# Predicted effects of sequence changes in a nanobody against an L7Ae-like ribosomal protein

## The covered surface

The surface covered by the binder is a mixed one, in which exposed greasy side chains from the strands of the target sit among polar and charged residues from its loops and the edge of a helix. The target is the 50S ribosomal protein L7Ae-like protein from Eubacteriaceae, and the sequence used may be a single domain of it. Proteins of the L7Ae family are best known for binding RNA. The binder is a nanobody, numbered here sequentially along the chain shown. Every structure and every binding outcome below was computed, and nothing was measured.

Target sequence: MPNGSLMKIDVETFKSSPKVIGLNQTMKKMRKDEIRFVVLAEDCDAHIAETVKEACKTHQVHCIVAGTKAEIGKACEIDRPAAVIGFLDE

Starting binder sequence: QVQLVESGGGLVQAGGSLRLSCAASRSMDGIVIVGWYRQAPGKQRELVADIDFLGDTIYADSVKGRFTIARDNAKNTAYLQMNSLKPEDTAVYYCNAIRRGRRFERLWGQGTQVTVSS

Predicted starting complex, target first:
Amino acid sequence: MPNGSLMKIDVETFKSSPKVIGLNQTMKKMRKDEIRFVVLAEDCDAHIAETVKEACKTHQVHCIVAGTKAEIGKACEIDRPAAVIGFLDE
Amino acid sequence: QVQLVESGGGLVQAGGSLRLSCAASRSMDGIVIVGWYRQAPGKQRELVADIDFLGDTIYADSVKGRFTIARDNAKNTAYLQMNSLKPEDTAVYYCNAIRRGRRFERLWGQGTQVTVSS
């Protein structure tokens, strides 16, 4: 097992759960307290990763670093890599 | 059906310690994040501490340095060690978990009273 952390989250649950994709949408929802937790790609650009981690700290939201951008894009069923996923609360 | 079973609360003098436990009825395998919220009378429920399955933690500023959270996946249990307790820590403490299933979902424990006397 690589415990790619993404595999431990469960691809089916990831796929089926309400979420927003991308930095801007995740930040918007986080400011409204609508984010349950964030998944951040292991290979995310360092500047973007630091921005997300600081926002998560401010809003008391877990930032789980898991999977590559390619793996996350595949789990979200889109034809492109994705670095930031915000899972919606309720 | 996964349930969260809490224990460890009670009455303690200021400066004392308590350890809360939160056991999952079946398995912690599906638990992404587990931790505690607390609610004092007339106040909003607030995050105290939680820990994700990678071991990363969040603590409220008010408890940082005094409380420590850990999870033991082999025993399906999370622990909150509360040291240097203060009267303002008095609250009902609720175990909370986010688990996978059909969707990510939030589970709550029954709540445990912690009372800190001066």

In the starting model, three parts of the target met the binder. At the first, CDR1 and CDR2 surrounded target H62: binder D50 and D52 both hydrogen-bonded to it, while binder I33 and I58 lay against it. At the second, binder F53 in CDR2 covered target K8, I9 and I64. The third belonged to CDR3, where binder F104 sat among target I9, T13, S17, F37 and F87, and its backbone hydrogen-bonded to target S17 and R36. Nearby, binder R106 formed a salt bridge with target D89 but also lay close to the like charge of target R36.

Each candidate below carried one or two changes and was compared with the reference, meaning the best design so far. The starting binder was the first reference.

## E105P

For the E105P candidate, binding was expected to be weaker than the reference's. Binder E105, in CDR3, had only a slight contact with target R36, and P105 kept no more than that. The differences lay around it. Binder R103 gained a salt bridge with target E90 and a backbone hydrogen bond to target S17, while F104 lost its own backbone bond to S17 and I98 lost its contact with target F37. A rigid proline next to F104 may have disturbed the loop that positions these neighbors. The reference kept E105.

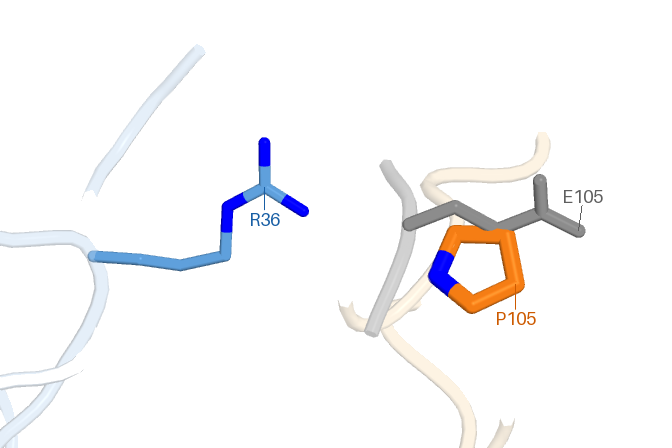
The E105P change in close-up, with the old side chain in gray, the new one in orange and target residue R36 in blue. The close-ups each come from a single predicted structure, whose polar contacts are dashed; the text follows the consensus of the predictions, so the two can differ.

## F104W

The binder with F104W was predicted to bind the target far less avidly than the reference. Binder F104 in CDR3 filled a largely greasy site formed by target I9, T13, S17, F37 and F87, and its backbone hydrogen-bonded to target S17 and R36. The model of W104 was too uncertain for its contacts to be described. Tryptophan is also aromatic, so loss of greasy character is an unlikely cause; its larger size may have been too much for the site. F104 stayed in the reference.

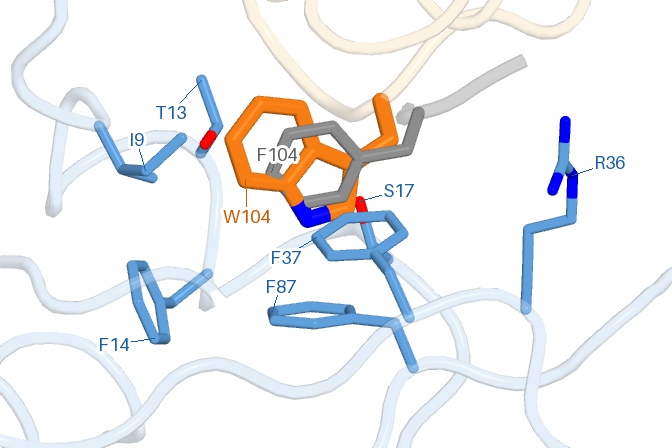
The F104W change in close-up, with target residues including T13, S17, F37 and F87.

## D56I and F104T

For the candidate combining D56I and F104T, the predicted strength of binding shrank greatly. Binder D56, in CDR2, had touched target H62 only lightly, whereas F104 held the greasy CDR3 site described above. Neither new side chain could be placed reliably. Threonine is smaller and more polar than phenylalanine, so it probably filled the site poorly, but the two changes were made together and their shares cannot be separated. Neither was carried forward.

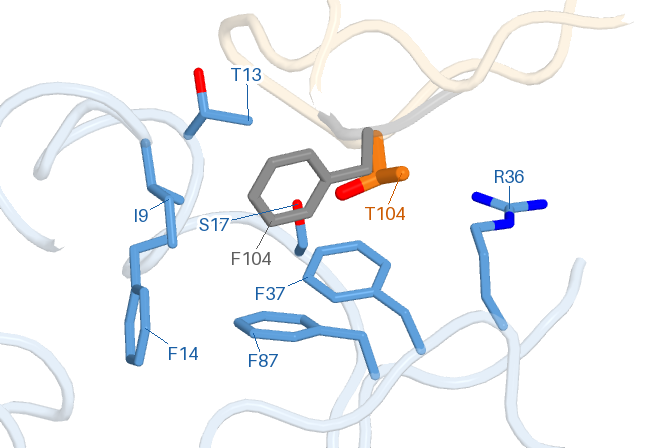
The F104T change laid onto the earlier design's pose, with target residues including T13, S17, F37 and F87.

## D50I

D50I in the binder was likely to make a much poorer binder than the reference, according to the predictions. Binder D50, in CDR2, hydrogen-bonded to target H62 and lay against its ring. The model gave no dependable position for I50, but isoleucine has no side-chain group able to hydrogen-bond, so the loss of that polar link to H62 is a plausible reason. The reference retained D50.

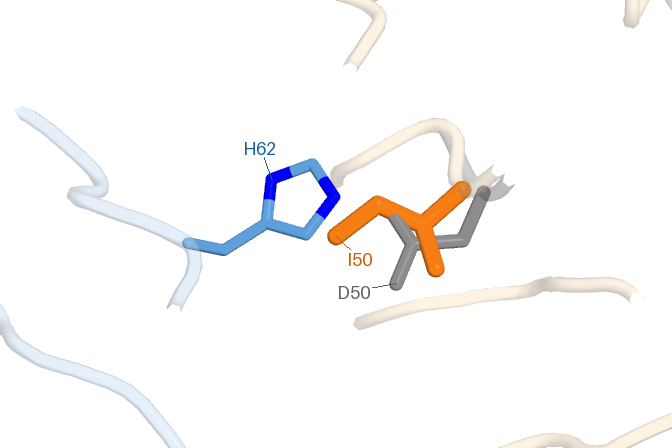
The D50I change laid onto the earlier design's pose, with target residue H62.

## I58T and R103I

The paired I58T and R103I changes were predicted to hurt binding badly. Binder I58, in CDR2, had rested on target V61 and H62, and binder R103, in CDR3, on target P18. The contacts of T58 and I103 could not be resolved with any confidence. Threonine offers less greasy surface than isoleucine, which may have weakened the CDR2 side, but the pair does not show which change mattered more. Both original residues stayed.

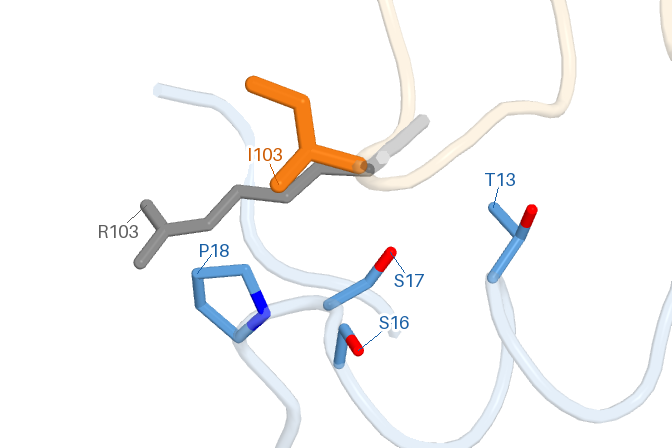
The R103I change laid onto the earlier design's pose, with target residues T13, S16, S17 and P18.

## I33F and D56N

The modeled complex suggested that I33F with D56N, versus the reference, loosened binding to the target. Binder I33, in CDR1, touched target F37 and H62; F33 kept both and reached target I64 as well. Binder residue 56 had the same faint contact with H62 before and after. Meanwhile, binder D52 lost its hydrogen bond to H62 and its contact with I64. The bulkier phenylalanine may have crowded D52 out, though the pairing leaves this open. The reference did not change.

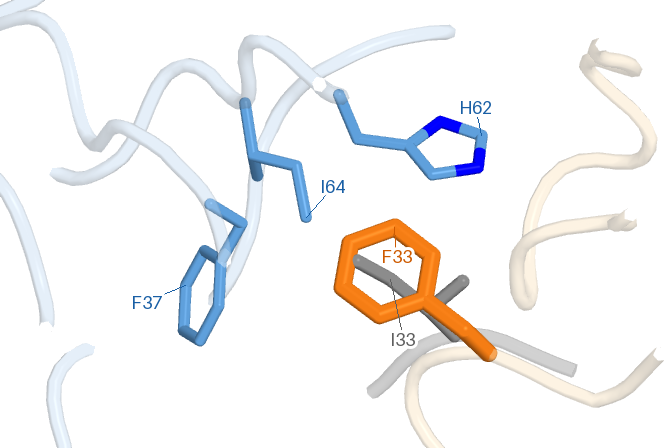
The I33F change in close-up, with target residues F37, H62 and I64.

## D52N

For the D52N candidate, binding was expected to be stronger than the reference's. Binder D52, in CDR2, hydrogen-bonded to target H62 and touched H62 and I64; N52 did all of the same. The contacts therefore do not explain the gain. One possibility is that asparagine kept the polar link while removing a negative charge that is costly to bury beside a greasy residue such as I64. D52N was carried forward, and the reference now had N52.

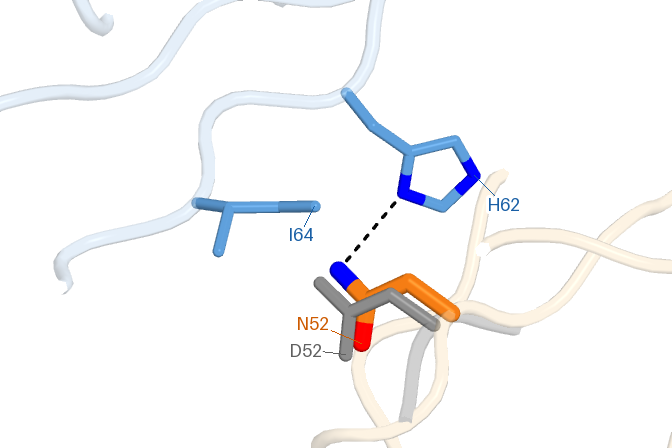
The D52N change in close-up, with target residues H62 and I64.

## N52W and I58F

The binder with N52W and I58F was predicted to bind the target far less avidly than the reference. Binder N52 had hydrogen-bonded to target H62 and touched I64, while binder I58 lay against target Q60, V61 and H62. The positions of W52 and F58 were too doubtful to interpret. Both replacements are bulkier, and two large aromatic rings may not have fitted around H62 together. Which one did more harm is unknown. N52 and I58 remained.

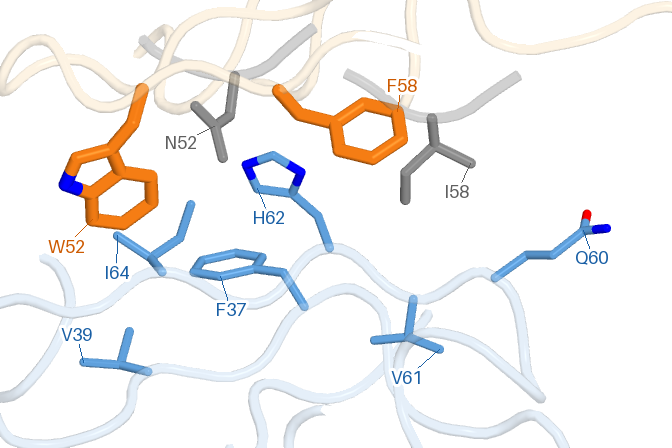
The N52W and I58F changes in close-up, with target residues including Q60, V61, H62 and I64.

## F104R

For the F104R candidate, the predicted strength of binding shrank greatly. As before, binder F104 occupied the site lined by target I9, T13, S17, F37 and F87, with backbone bonds to S17 and R36. No trustworthy placement emerged for R104. Arginine would bring a positive charge to a mostly greasy site that also has target R36 nearby, and both features probably counted against it. The reference kept its phenylalanine.

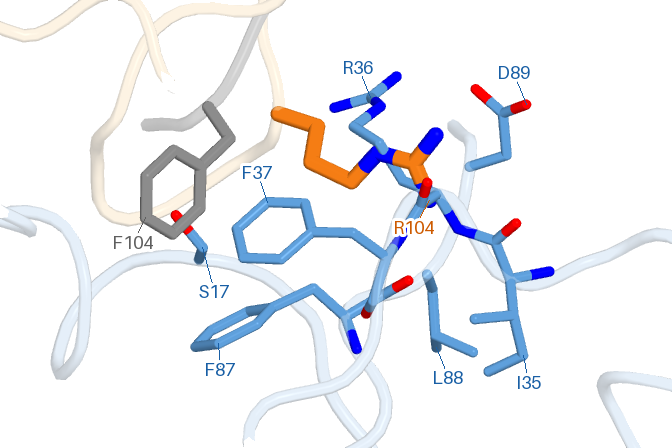
The F104R change laid onto the earlier design's pose, with target residues including S17, R36, F37 and F87.

## F53L and R102L

F53L with R102L in the binder likely gave a better binder than the reference, according to the predictions. Binder F53, in CDR2, had covered target K8, I9 and I64, while L53 touched M7 instead. Its neighbor L54 gained contacts with target S5, L6 and I64. In CDR3, residue 102 stayed at the margin of target E12, T13 and S16 in either form, and binder R100 lost its contact with D10. The smaller leucine at 53 may have let L54 settle against the target, but the gain belongs to the pair. Both changes were carried forward, joining N52 in the reference.

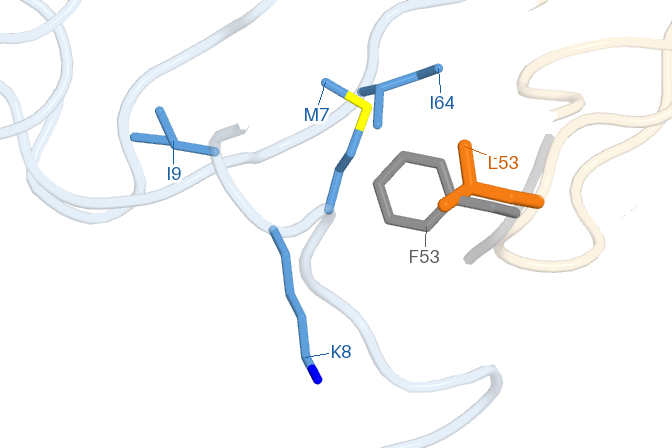
The F53L change in close-up, with target residues M7, K8, I9 and I64.

## R106W

The R106W change was predicted to hurt binding. Binder R106, in CDR3, had a salt bridge with target D89, despite lying near the like charge of target R36. W106 instead lay against target R36, L88, D89 and E90, and binder N96 gained a hydrogen bond to R36. Against this, F104 lost its backbone bond to R36. The wider contact of tryptophan apparently did not repay the lost salt bridge. R106 stayed in place.

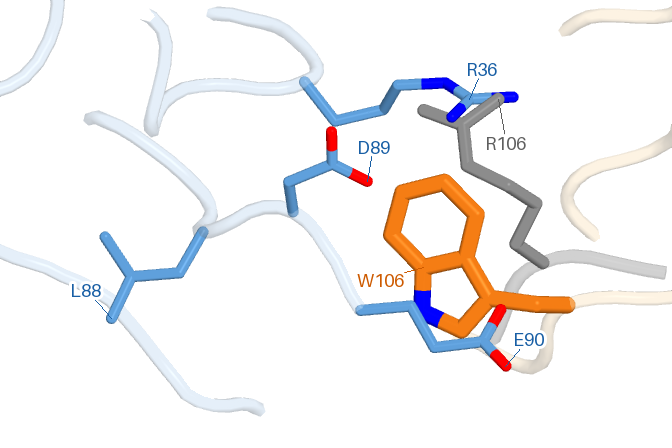
The R106W change in close-up, with target residues R36, L88, D89 and E90.

## G101R and F104R

The modeled complex suggested that G101R with F104R, versus the reference, greatly loosened binding to the target. Binder G101, in CDR3, formed a backbone hydrogen bond to target T13; F104 now sat among target T13, F14, F37 and F87. Neither arginine was modeled with enough certainty to read its contacts. Two added positive charges close to target R36 are a likely burden. The F104R change had already been predicted to do great harm alone, so the effect of G101R remains unclear. Neither change was adopted.

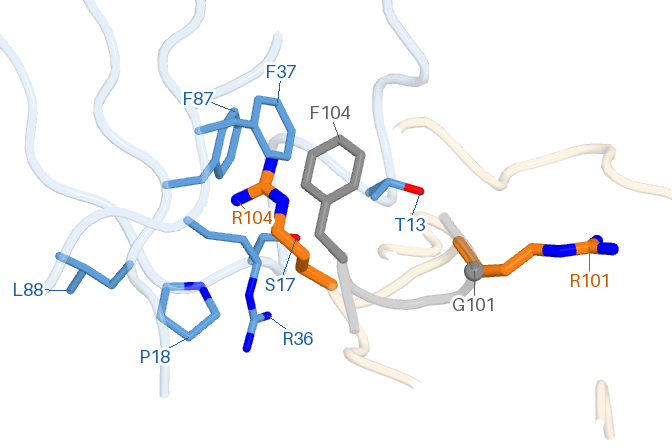
The G101R and F104R changes laid onto the earlier design's pose, with target residues including T13, S17, R36 and F37.

## L54I

For the L54I candidate, binding was expected to be on par with the reference's. Binder L54, in CDR2, touched target S5, L6 and I64, whereas I54 kept only the contact with S5. That loss did not show in the predicted outcome, and the contacts do not say why. The two side chains are, however, similar in size and equally greasy. The reference kept L54.

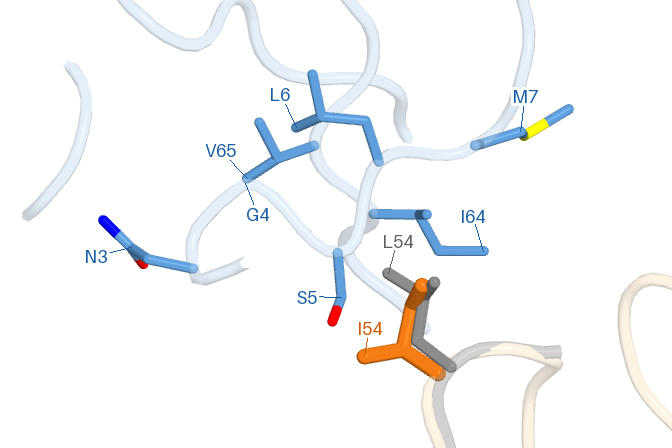
The L54I change in close-up, with target residues including S5, L6, M7 and I64.

## L102T

The binder with L102T was predicted to bind the target less avidly than the reference. Binder residue 102, in CDR3, lay at the edge of target E12, T13 and S16, with the same slight contact as leucine or threonine. The contacts therefore offer no explanation. Threonine is smaller and more polar, so a modest loss of greasy cover is possible. L102 was retained.

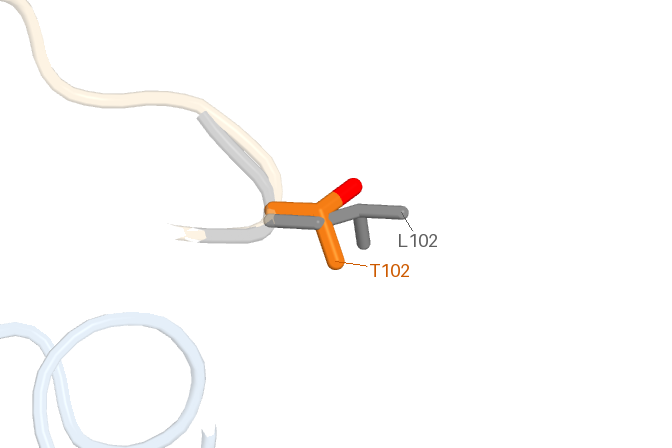
The L102T change in close-up, where no target residue is close enough to be drawn.

## L54F and L102R

For the candidate with L54F and L102R, the predicted strength of binding shrank. Binder F54 kept target I64 but exchanged S5 and L6 for G4 and K8, while R102 remained at the same margin as L102. Elsewhere, binder L53 lost its contact with target M7 and Y59 lost its backbone bond to Q60, although L47 gained contact with Q60. The larger ring at 54 may have displaced L53, but the effect of R102 cannot be separated. Both leucines stayed.

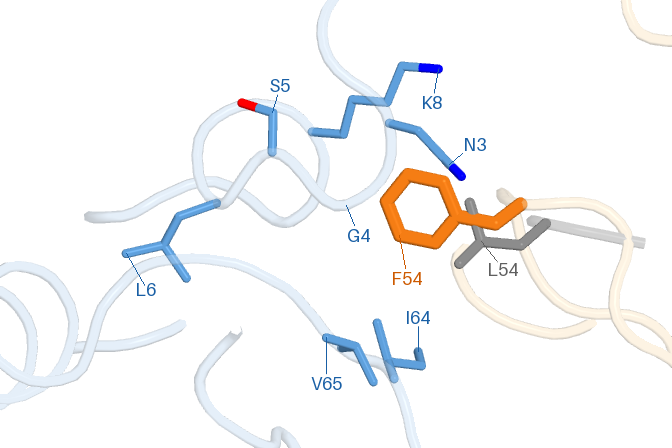
The L54F change in close-up, with target residues including G4, S5, K8 and I64.

## I51L

I51L in the binder was likely on par with the reference, according to the predictions. Binder I51, in CDR2, met target H62 only faintly, and L51 did the same. Exchanging one greasy side chain for another of equal size, at a position with so little contact, would be expected to matter little. The reference kept I51.

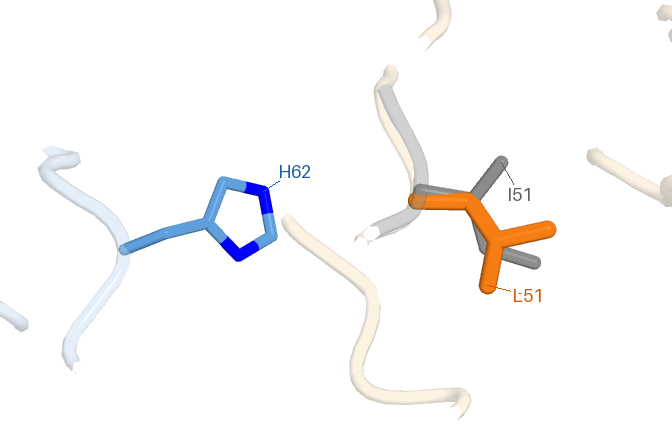
The I51L change in close-up, with target residue H62.

## The final design

The last reference was the best design overall. It differed from the starting binder by D52N, F53L and R102L, and its predicted binding was far stronger than the start's.

Final binder sequence: QVQLVESGGGLVQAGGSLRLSCAASRSMDGIVIVGWYRQAPGKQRELVADINLLGDTIYADSVKGRFTIARDNAKNTAYLQMNSLKPEDTAVYYCNAIRRGLRFERLWGQGTQVTVSS

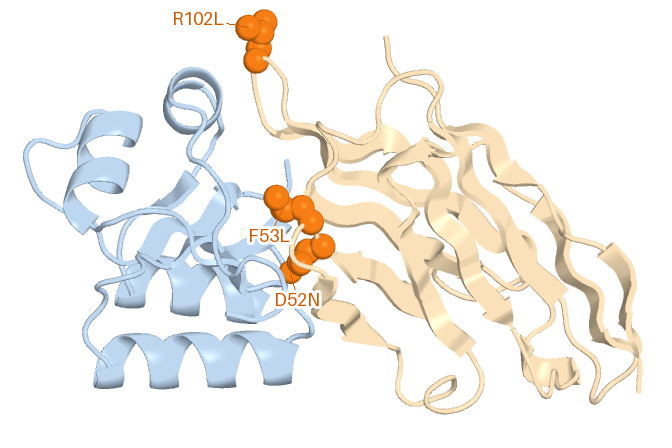
The whole final complex, with the target in pale blue, the binder in pale orange and the side chains that differ from the start as orange spheres.

## What this target wants from a binder

The predictions favor phenylalanine at binder position 104 above all. It sits among target T13, F14, F37 and F87, and tryptophan and arginine were each predicted to do great harm there alone. Threonine fared as badly, though alongside another change. The site seems to want a greasy ring of phenylalanine's size, without added charge or bulk.

Around target H62, they favor polar side chains able to hydrogen-bond: aspartate at 50, where isoleucine looked very poor, and asparagine at 52, where it was preferred to aspartate. Isoleucine at 33 and 58 supplies greasy contact nearby. Replacing either was predicted to be unfavorable, but only in combination with other changes.

Against the target's loop at S5 to M7, leucines at 53 and 54 are favored. Isoleucine appeared equally acceptable at 54, and phenylalanine there is doubtful because it was tried only with L102R. The benefit of L53 itself was never separated from that of L102, although leucine at 102 was predicted to be better than threonine.

At the other end of CDR3, arginine at 106 is worth keeping for its salt bridge with target D89, and proline at 105 is best avoided. Arginine at 103, which lies against target S16, S17 and P18, is a reasonable choice to keep, though its replacement was tested only as part of a pair.